# Mutating a minibinder against a bacterial antibiotic biosynthesis monooxygenase

The target, a bacterial antibiotic biosynthesis monooxygenase: MPFVTSLAGKQEILASGSQGKTLIARIWRGCTRAAHADEYLRYSYEHGVMPIERKPGNLGVQLFRKIVGDVAEFTVISYWPSMEAMAAMHSDRGDVRRVWPLEKDPDYLLEMPEFVEIAEVHVNDWLLPTA

The starting binder: SEEEKEELIKEFLEDYEEAKELYEEYVEKGNISEEEEEELKRALKKLTRAYAKYAENGNNPEIWEAFYYLYEKIIEFLRSKQ

Folding the sequences together gives this model.
């Protein structure tokens, strides 16, 4: 019985890590040739992810890569405490859904994304403890 | 600087007009050669690069709208040739 009790307790602790508020995720997707996957990973981290992480109100950023054949698929998800907080960091550009590319994105991306996806985050539970 | 932003806008508008003129010509022509197809692709890439430079420093939504309108039209046309 110790596994059942330990698991339930661990999940309850992880669930209490957020403020209990619905968060906002801003989701960008793009693809490169697989041959450019490592180079674009570094470029997008240094020029895209790091500046986002430094914006006031940003709760964090995830950068995903999935290589499928000759294509590397990238996903960048930034997290914000509210739509207003996210919009404040994008408000001088009009519609917050619009993608404004990095300068070298045309050298890497197979197509230029037009819009991000914006979604509510209702559950932010982690199975591993956070620091 | 403001002068650098104005030059980026000028470069974008020049490349935009070039790509637009080629697109309109080739849409009217209908059947284009592989060389003409590659010329349109080069014009689109040049435009896309000018837009990306602007986007690092600019925030005018009309430029965003103009770029994606023409970009999508040219992409749709090029896909129809495959």
């Amino acid at each position: 019985m110790p596994f059942v009790t330990s698991l339930a307790g661990k999940q309850e602790i992880l669930a209490s890590g957020s403020q209990g508020k619905t968060l906002i995720a801003r989701i960008w997707r793009g693809c490169t040739r697989a041959a450019h996957a490592d180079e674009y990973l570094r470029y997008s981290y240094e020029h895209g992810v790091m500046p986002i992480e430094r914006k006031p109100g940003n709760l964090g950023v995830q950068l995903f890569r999935k290589i499928v054949g000759d294509v590397a698929e990238f996903t960048v998800i930034s997290y914000w405490p509210s739509m207003e907080a996210m919009a404040a960091m994008h408000s001088d550009r009009g519609d917050v859904r619009r993608v404004w590319p990095l300068e070298k994105d045309p050298d890497y991306l197979l197509e230029m994304p037009e819009f991000v996806e914006i979604a509510e985050v209702h559950v932010n539970d982690w199975l591993l403890p956070t620091a | 600087s403001e002068e650098e932003k104005e030059e980026l806008i000028k470069e974008f508008l020049e490349d935009y007009e070039e790509a637009k003129e080629l697109y309109e010509e080739y849409v009217e022509k209908g059947n284009i050669s592989e060389e003409e197809e590659e010329e349109l692709k080069r014009a689109l890439k040049k435009l896309t690069r000018a837009y990306a430079k602007y986007a690092e420093n600019g925030n005018n939504p009309e430029i965003w709208e103009a770029f994606y309108y023409l970009y999508e039209k040219i992409i749709e046309f090029l896909r129809s040739k495959q």

Every structure and binding outcome here was predicted, and nothing was measured.

## The binder's second and third helices

The first variant had arginine in place of Lys45, tyrosine in place of Glu56 and tryptophan in place of Tyr68. Lys45 had only grazed the target's Pro106 and Asp107. Glu56 had rested on target Leu102 and Glu103, and Tyr68 on target Met112, Pro113 and Glu114, each with a hydrogen bond to the target's backbone. This ranked far lower than the start, which remained the current lead. No reliable binding arrangement was predicted, so the contacts could not explain the drop.

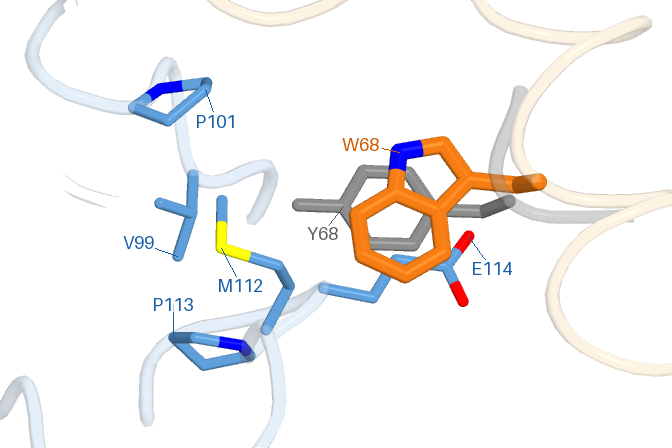
Tryptophan (orange) in place of binder Tyr68 (gray), with target Met112, Pro113 and Glu114 in blue. In every panel, a dashed line is a polar contact in that particular model; the description keeps to bonds found in a majority of the models.

Next came glutamate in place of Trp64, a helix 3 residue that lay against the target's Arg98, Trp100, Glu114 and Phe115 and hydrogen-bonded to its Val99 backbone. The predicted effect was strongly negative, and the binder could not be placed with confidence. Glutamate has neither a broad ring nor a side-chain hydrogen-bond donor, a likely reason.

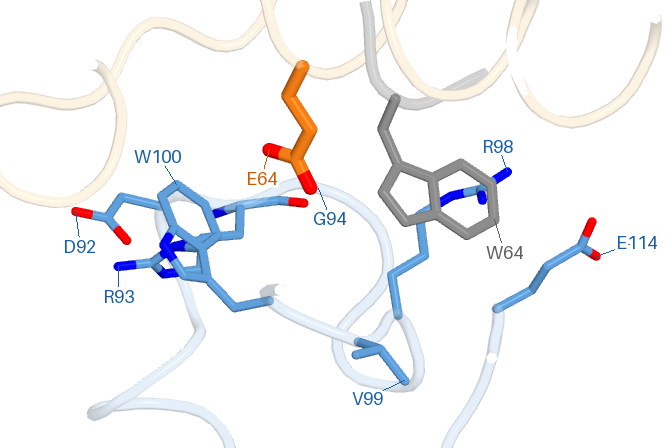
Glutamate in place of binder Trp64, near target Arg98, Val99 and Trp100.

Farther along helix 3, arginine went in place of Ile75, which had made no consistent contact with the target. This variant ranked higher and became the current lead. Arg75 lay against the target's Glu111 and formed a salt bridge with it, while binder Arg79 lost its own bridge there and binder Glu56 lost some packing. A long, positive side chain apparently served that glutamate better from position 75.

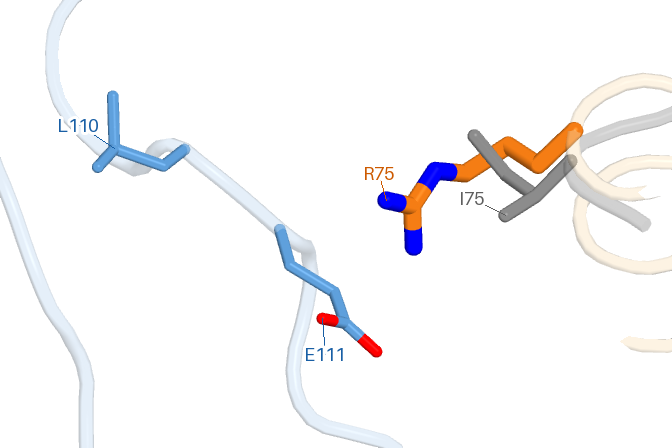
Arginine in place of binder Ile75, beside target Leu110 and Glu111.

With Arg75 carried forward, a variant combined tyrosine in place of Asn59, glutamate in place of Trp64 and aspartate in place of Glu65. Asn59, in the loop before helix 3, had brushed the target's Ser91 and Trp100. Trp64 had covered the patch around target Arg98, with which Glu65 formed a salt bridge. The combination ranked far lower. Tyr59 reached target Asp92, Arg93 and Gly94, Glu64 took over the bridge, and Asp65 made no lasting contact. The new contacts probably could not replace the tryptophan's packing.

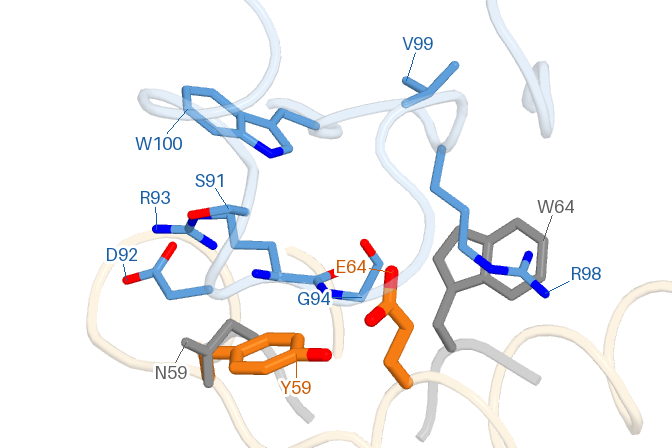
Glutamate in place of binder Trp64 and tyrosine in place of Asn59, with target Asp92, Arg93, Arg98 and Trp100.

Another variant had lysine in place of Trp64, leucine in place of Tyr68 and isoleucine in place of Arg75. The old residues had met the target around Trp100, Pro113 and Glu111, respectively. A large negative effect was predicted, with no dependable model of the complex. Removing two aromatic side chains and a salt bridge plausibly stripped too much from helix 3, though each mutation's share was unknown.

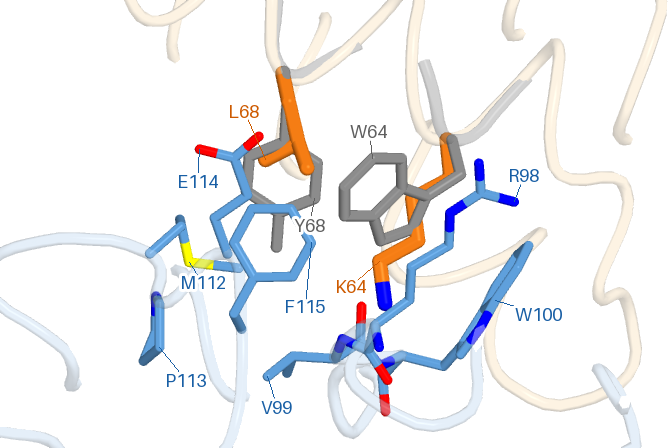
Lysine in place of binder Trp64 and leucine in place of Tyr68, overlaid on the earlier pose near target Trp100, Met112 and Glu114.

Glutamate in place of Trp64 was then tried alone on the current lead, replacing the ring that touched target Arg98, Trp100, Glu114 and Phe115. It ranked far lower. Glu64 contacted only Arg98, forming a salt bridge, which suggested that a complementary charge was a poor trade for broad packing and a hydrogen bond to the target's backbone.

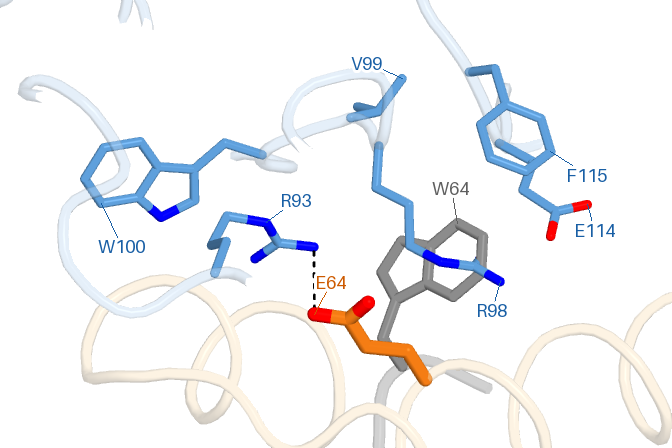
Glutamate in place of binder Trp64, facing target Arg98, Trp100 and Phe115.

## The connecting loop and the face of helix 3

Near the start of helix 3, lysine went in place of Pro61, which had only skimmed the target's Arg98 and Trp100. The predicted effect was large and negative. Lys61 hardly reached Arg98, binder Trp64 lost its hydrogen bond to target Val99, and binder Tyr68 lost its packing on target Met112. Proline's rigid backbone may have helped position the helix.

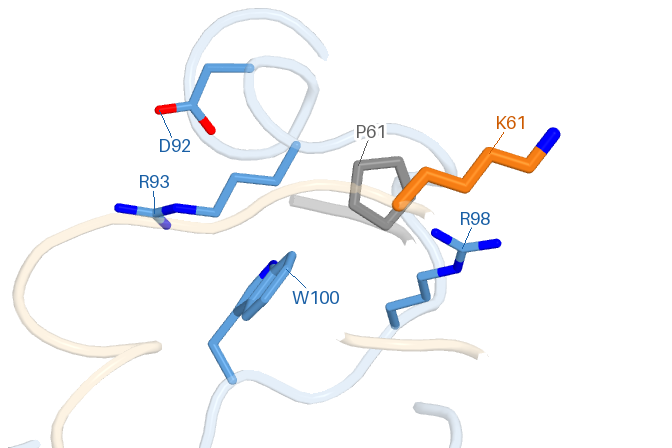
Lysine in place of binder Pro61, near target Arg98 and Trp100.

In the loop, phenylalanine went in place of Asn59, a residue in faint contact with target Ser91 and Trp100. The variant ranked far below the current lead and gave no trustworthy binding geometry. With no contacts to inspect, a mismatch between a nonpolar ring and this polar stretch of the target was only a guess.

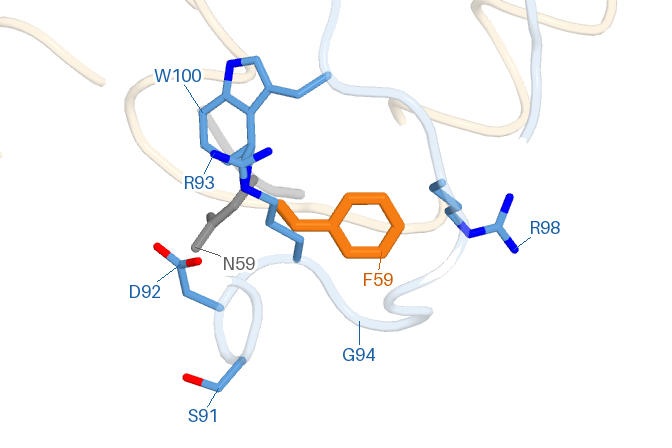
Phenylalanine in place of binder Asn59, with target Ser91, Asp92, Arg93 and Trp100.

Valine was next put in place of Trp64, whose ring linked target Arg98 and Trp100 on one stretch of chain with Glu114 and Phe115 on another. This ranked lower. Val64 still touched Arg98 and Trp100, but lost the other stretch and the hydrogen bond to target Val99. Retaining some nonpolar contact with Trp100 may explain why the drop was milder than with glutamate.

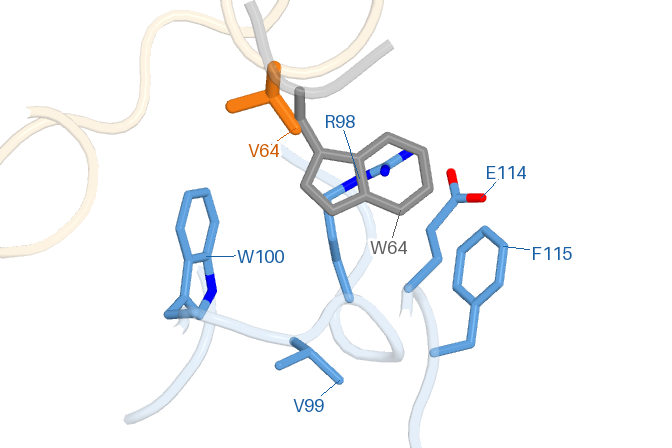
Valine in place of binder Trp64, with target Arg98, Trp100, Glu114 and Phe115.

Tryptophan then went in place of Tyr71, which had leaned on the target's Met112 and hydrogen-bonded to its backbone. The predicted effect was strongly negative, and the binder's placement became uncertain. The larger ring may have fitted badly, and it lacked tyrosine's hydroxyl.

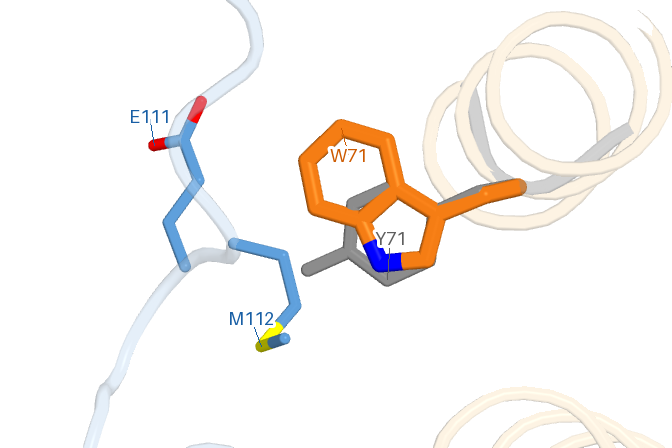
Tryptophan in place of binder Tyr71, overlaid on the earlier pose beside target Glu111 and Met112.

The following variant had lysine in place of Glu56, tyrosine in place of Asn59 and glutamate in place of Trp64. Glu56 had sat near the like-charged target Glu103, Asn59 had grazed target Ser91 and Trp100, and Trp64 had covered its usual patch. It ranked far lower. Lys56 only brushed target Arg93, Tyr59 rested on target Arg93 and Gly94, and Glu64 paired with target Arg98. Any relief of charge repulsion was probably outweighed by the missing tryptophan, a costly loss even alone.

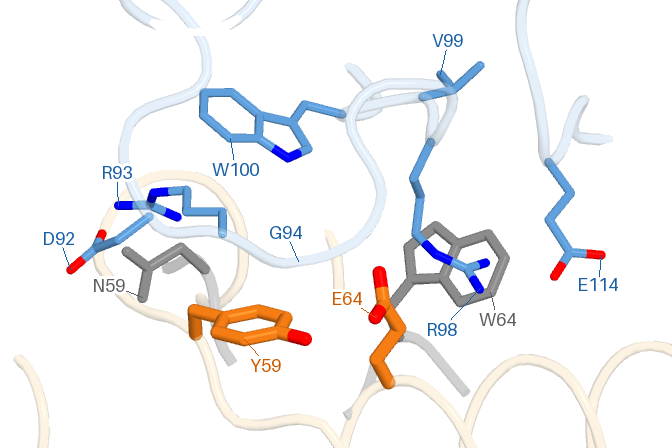
Glutamate in place of binder Trp64 and tyrosine in place of Asn59, near target Arg93, Gly94, Arg98 and Trp100.

Next came lysine in place of Glu21, histidine in place of Asn59 and phenylalanine in place of Tyr68. Glu21, on helix 1, had no regular contact with the target, and Asn59 had skimmed target Ser91 and Trp100. Tyr68 had lain along target Met112, Pro113 and Glu114, hydrogen-bonding to the Pro113 backbone. The predicted effect was strongly positive, and all three mutations joined Arg75 in the current lead.

His59 hydrogen-bonded to Ser91 and packed against Trp100, Phe68 kept the packing without the hydrogen bond, and Lys21 stayed off the target. Histidine's compact, polar ring may have suited a spot between a serine and a tryptophan, while position 68 seemed to need its ring more than its hydroxyl. No single mutation could be given the credit.

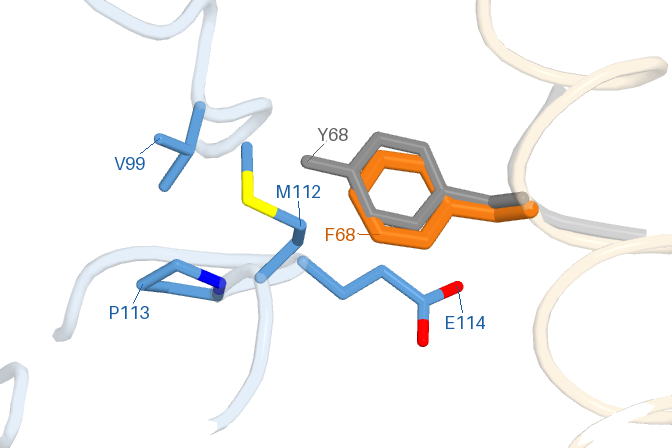
Phenylalanine in place of binder Tyr68, with target Met112, Pro113 and Glu114.

From there, a variant had phenylalanine in place of His59, glutamate in place of Trp64 and tyrosine in place of Phe68. The old residues had met the target at Ser91, around Trp100 and along Met112 to Glu114, respectively. It ranked far lower, and the binder shifted on the target. Phe59 lay on target Arg93 and Gly94, Glu64 bridged to target Arg98, and Tyr68 kept only Glu114. Losing Trp64 could have been enough to cause the drop, so little could be said of the other mutations.

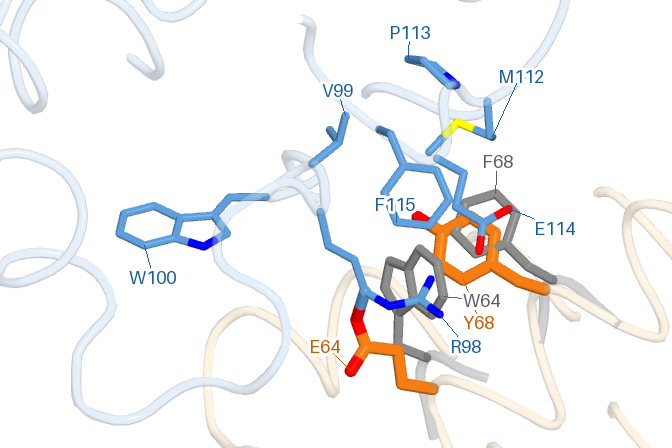
Tyrosine in place of binder Phe68 and glutamate in place of Trp64, near target Arg98, Trp100, Met112 and Glu114.

## Helix 2 and the surface around target Trp100

On helix 2, phenylalanine went in place of Tyr51, which had hydrogen-bonded to the target's Val99 backbone and rested on its Trp100 and Pro101. The predicted effect was large and negative. Phe51 scarcely reached Pro101, and binder Tyr54 and Ala55 both came off Trp100. Since only a hydroxyl had been removed, its hydrogen bond probably helped seat this part of the helix.

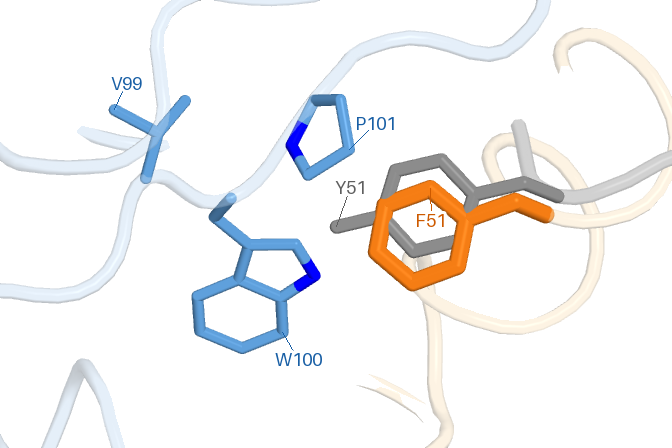
Phenylalanine in place of binder Tyr51, beside target Val99, Trp100 and Pro101.

Another variant combined threonine in place of Lys45, valine in place of Glu56 and alanine in place of Tyr71. These residues had hydrogen-bonded to the target's backbone at Pro106, Glu103 and Met112, respectively. The result ranked far lower. Thr45 and Ala71 made no consistent contact, and Val56 touched Glu103 without a hydrogen bond. The shorter side chains likely gave up too many anchoring points, though their effects could not be separated.

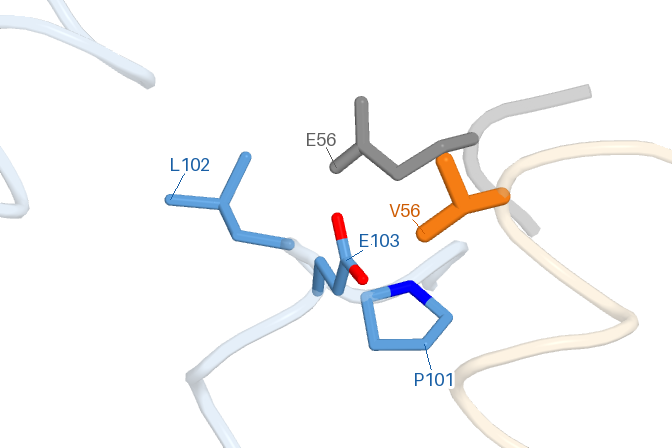
Valine in place of binder Glu56, near target Pro101, Leu102 and Glu103.

Leucine was tried in place of Ala52, which had sat against target Pro101, Glu103 and Pro106. A strongly negative effect was predicted, and no convincing complex emerged. The helix probably approached the target too closely here to leave room for leucine.

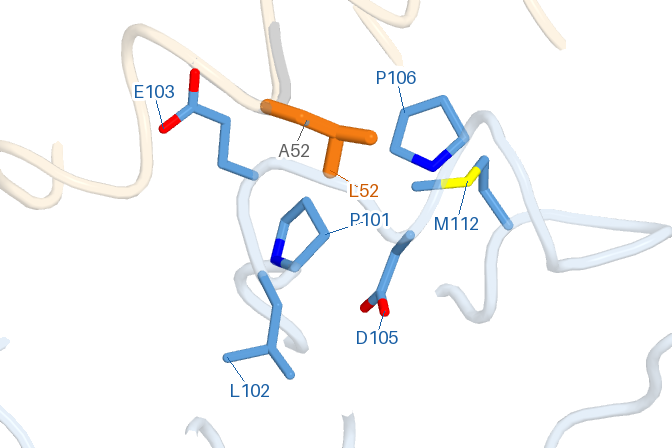
Leucine in place of binder Ala52, overlaid on the earlier pose with target Pro101, Glu103 and Pro106.

Then came leucine in place of Ile9, asparagine in place of His59 and tyrosine in place of Phe68. Ile9, on helix 1, had no lasting target contact, while His59 had engaged target Ser91 and Trp100, and Phe68 target Met112 to Glu114. This ranked far lower. Leu9 stayed off the target, Asn59 touched Trp100 without bonding to Ser91, and Tyr68 regained its hydrogen bond to target Pro113. Binder Tyr51 and Tyr54 lost their hold on Trp100. As binder Lys21 was still present, the earlier gain probably came from His59, Phe68 or both, although an effect of Leu9 could not be excluded.

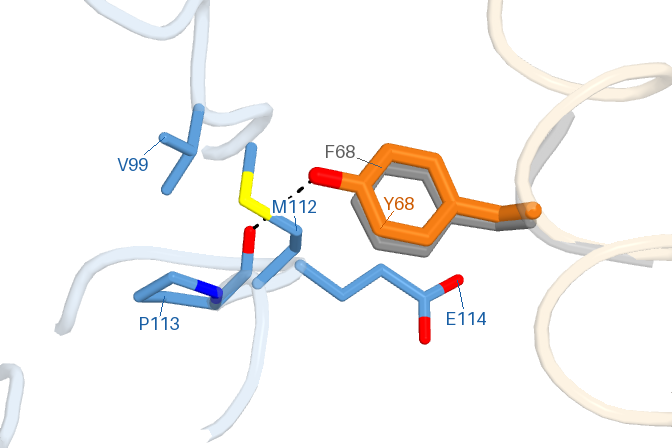
Tyrosine in place of binder Phe68, with target Met112, Pro113 and Glu114.

Glutamate in place of Trp64 was also tested alone in this background, where the ring still touched target Arg98, Trp100, Glu114 and Phe115. The predicted effect was strongly negative. Glu64 held only Arg98, and binder Tyr51 lost its hydrogen bond to target Val99. The newer mutations apparently could not make up for the tryptophan.

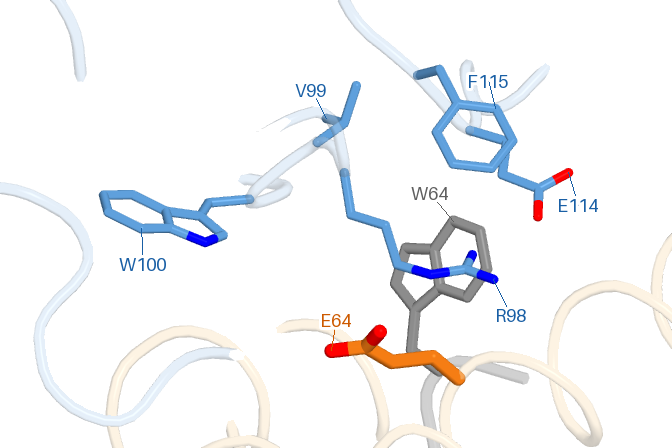
Glutamate in place of binder Trp64, with target Arg98, Trp100, Glu114 and Phe115.

Around the end of helix 2, a variant had methionine in place of Lys53, arginine in place of Tyr54 and serine in place of Gly58. Lys53 had grazed target Glu103, Tyr54 had rested on target Trp100, and Gly58, in the loop, had brushed that same ring. It ranked far lower. Met53 packed against Glu103, but Arg54 found no stable partner on the target and Ser58 still only skimmed Trp100. Binder Tyr51 also let go of target Val99 and Trp100. Lost aromatic packing around Trp100 was a plausible cause, though no mutation was isolated.

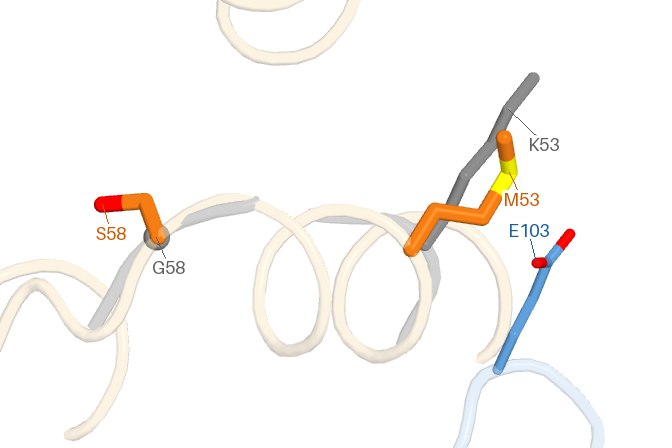
Methionine in place of binder Lys53 and serine in place of Gly58, with target Glu103.

## The whole interface

The best design had lysine in place of Glu21, histidine in place of Asn59, phenylalanine in place of Tyr68 and arginine in place of Ile75. It ranked far higher than the start, and its interface was predicted with confidence.

Its sequence: SEEEKEELIKEFLEDYEEAKKLYEEYVEKGNISEEEEEELKRALKKLTRAYAKYAENGHNPEIWEAFFYLYEKIREFLRSKQ

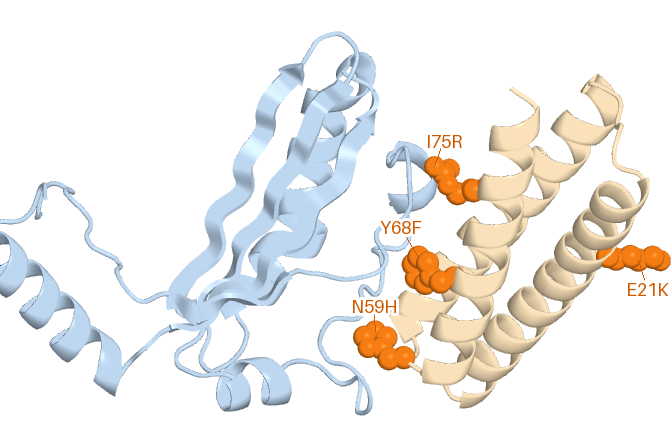
The final complex, with the target in pale blue, the binder in pale orange and the side chains that differ from the start as orange spheres.

The predictions favored a binder that laid aromatic side chains over the target's loops and hydrogen-bonded to their backbone. Binder Trp64 had the most support, spanning target Arg98, Trp100, Glu114 and Phe115. Tyrosine was preferred at position 51, against target Val99 to Pro101, and at 71, against target Met112. The predictions also favored a small alanine at 52, proline at 61 and a positive arginine at 75, opposite target Glu111. Histidine at 59, phenylalanine at 68 and tyrosine at 54 were supported only by variants with several mutations.

The changes predicted to hurt, and so the ones to avoid, included trading Trp64 for a charged or small residue, removing the hydroxyl of Tyr51, adding bulk at 52 or 71, and putting lysine at 61 or phenylalanine at 59.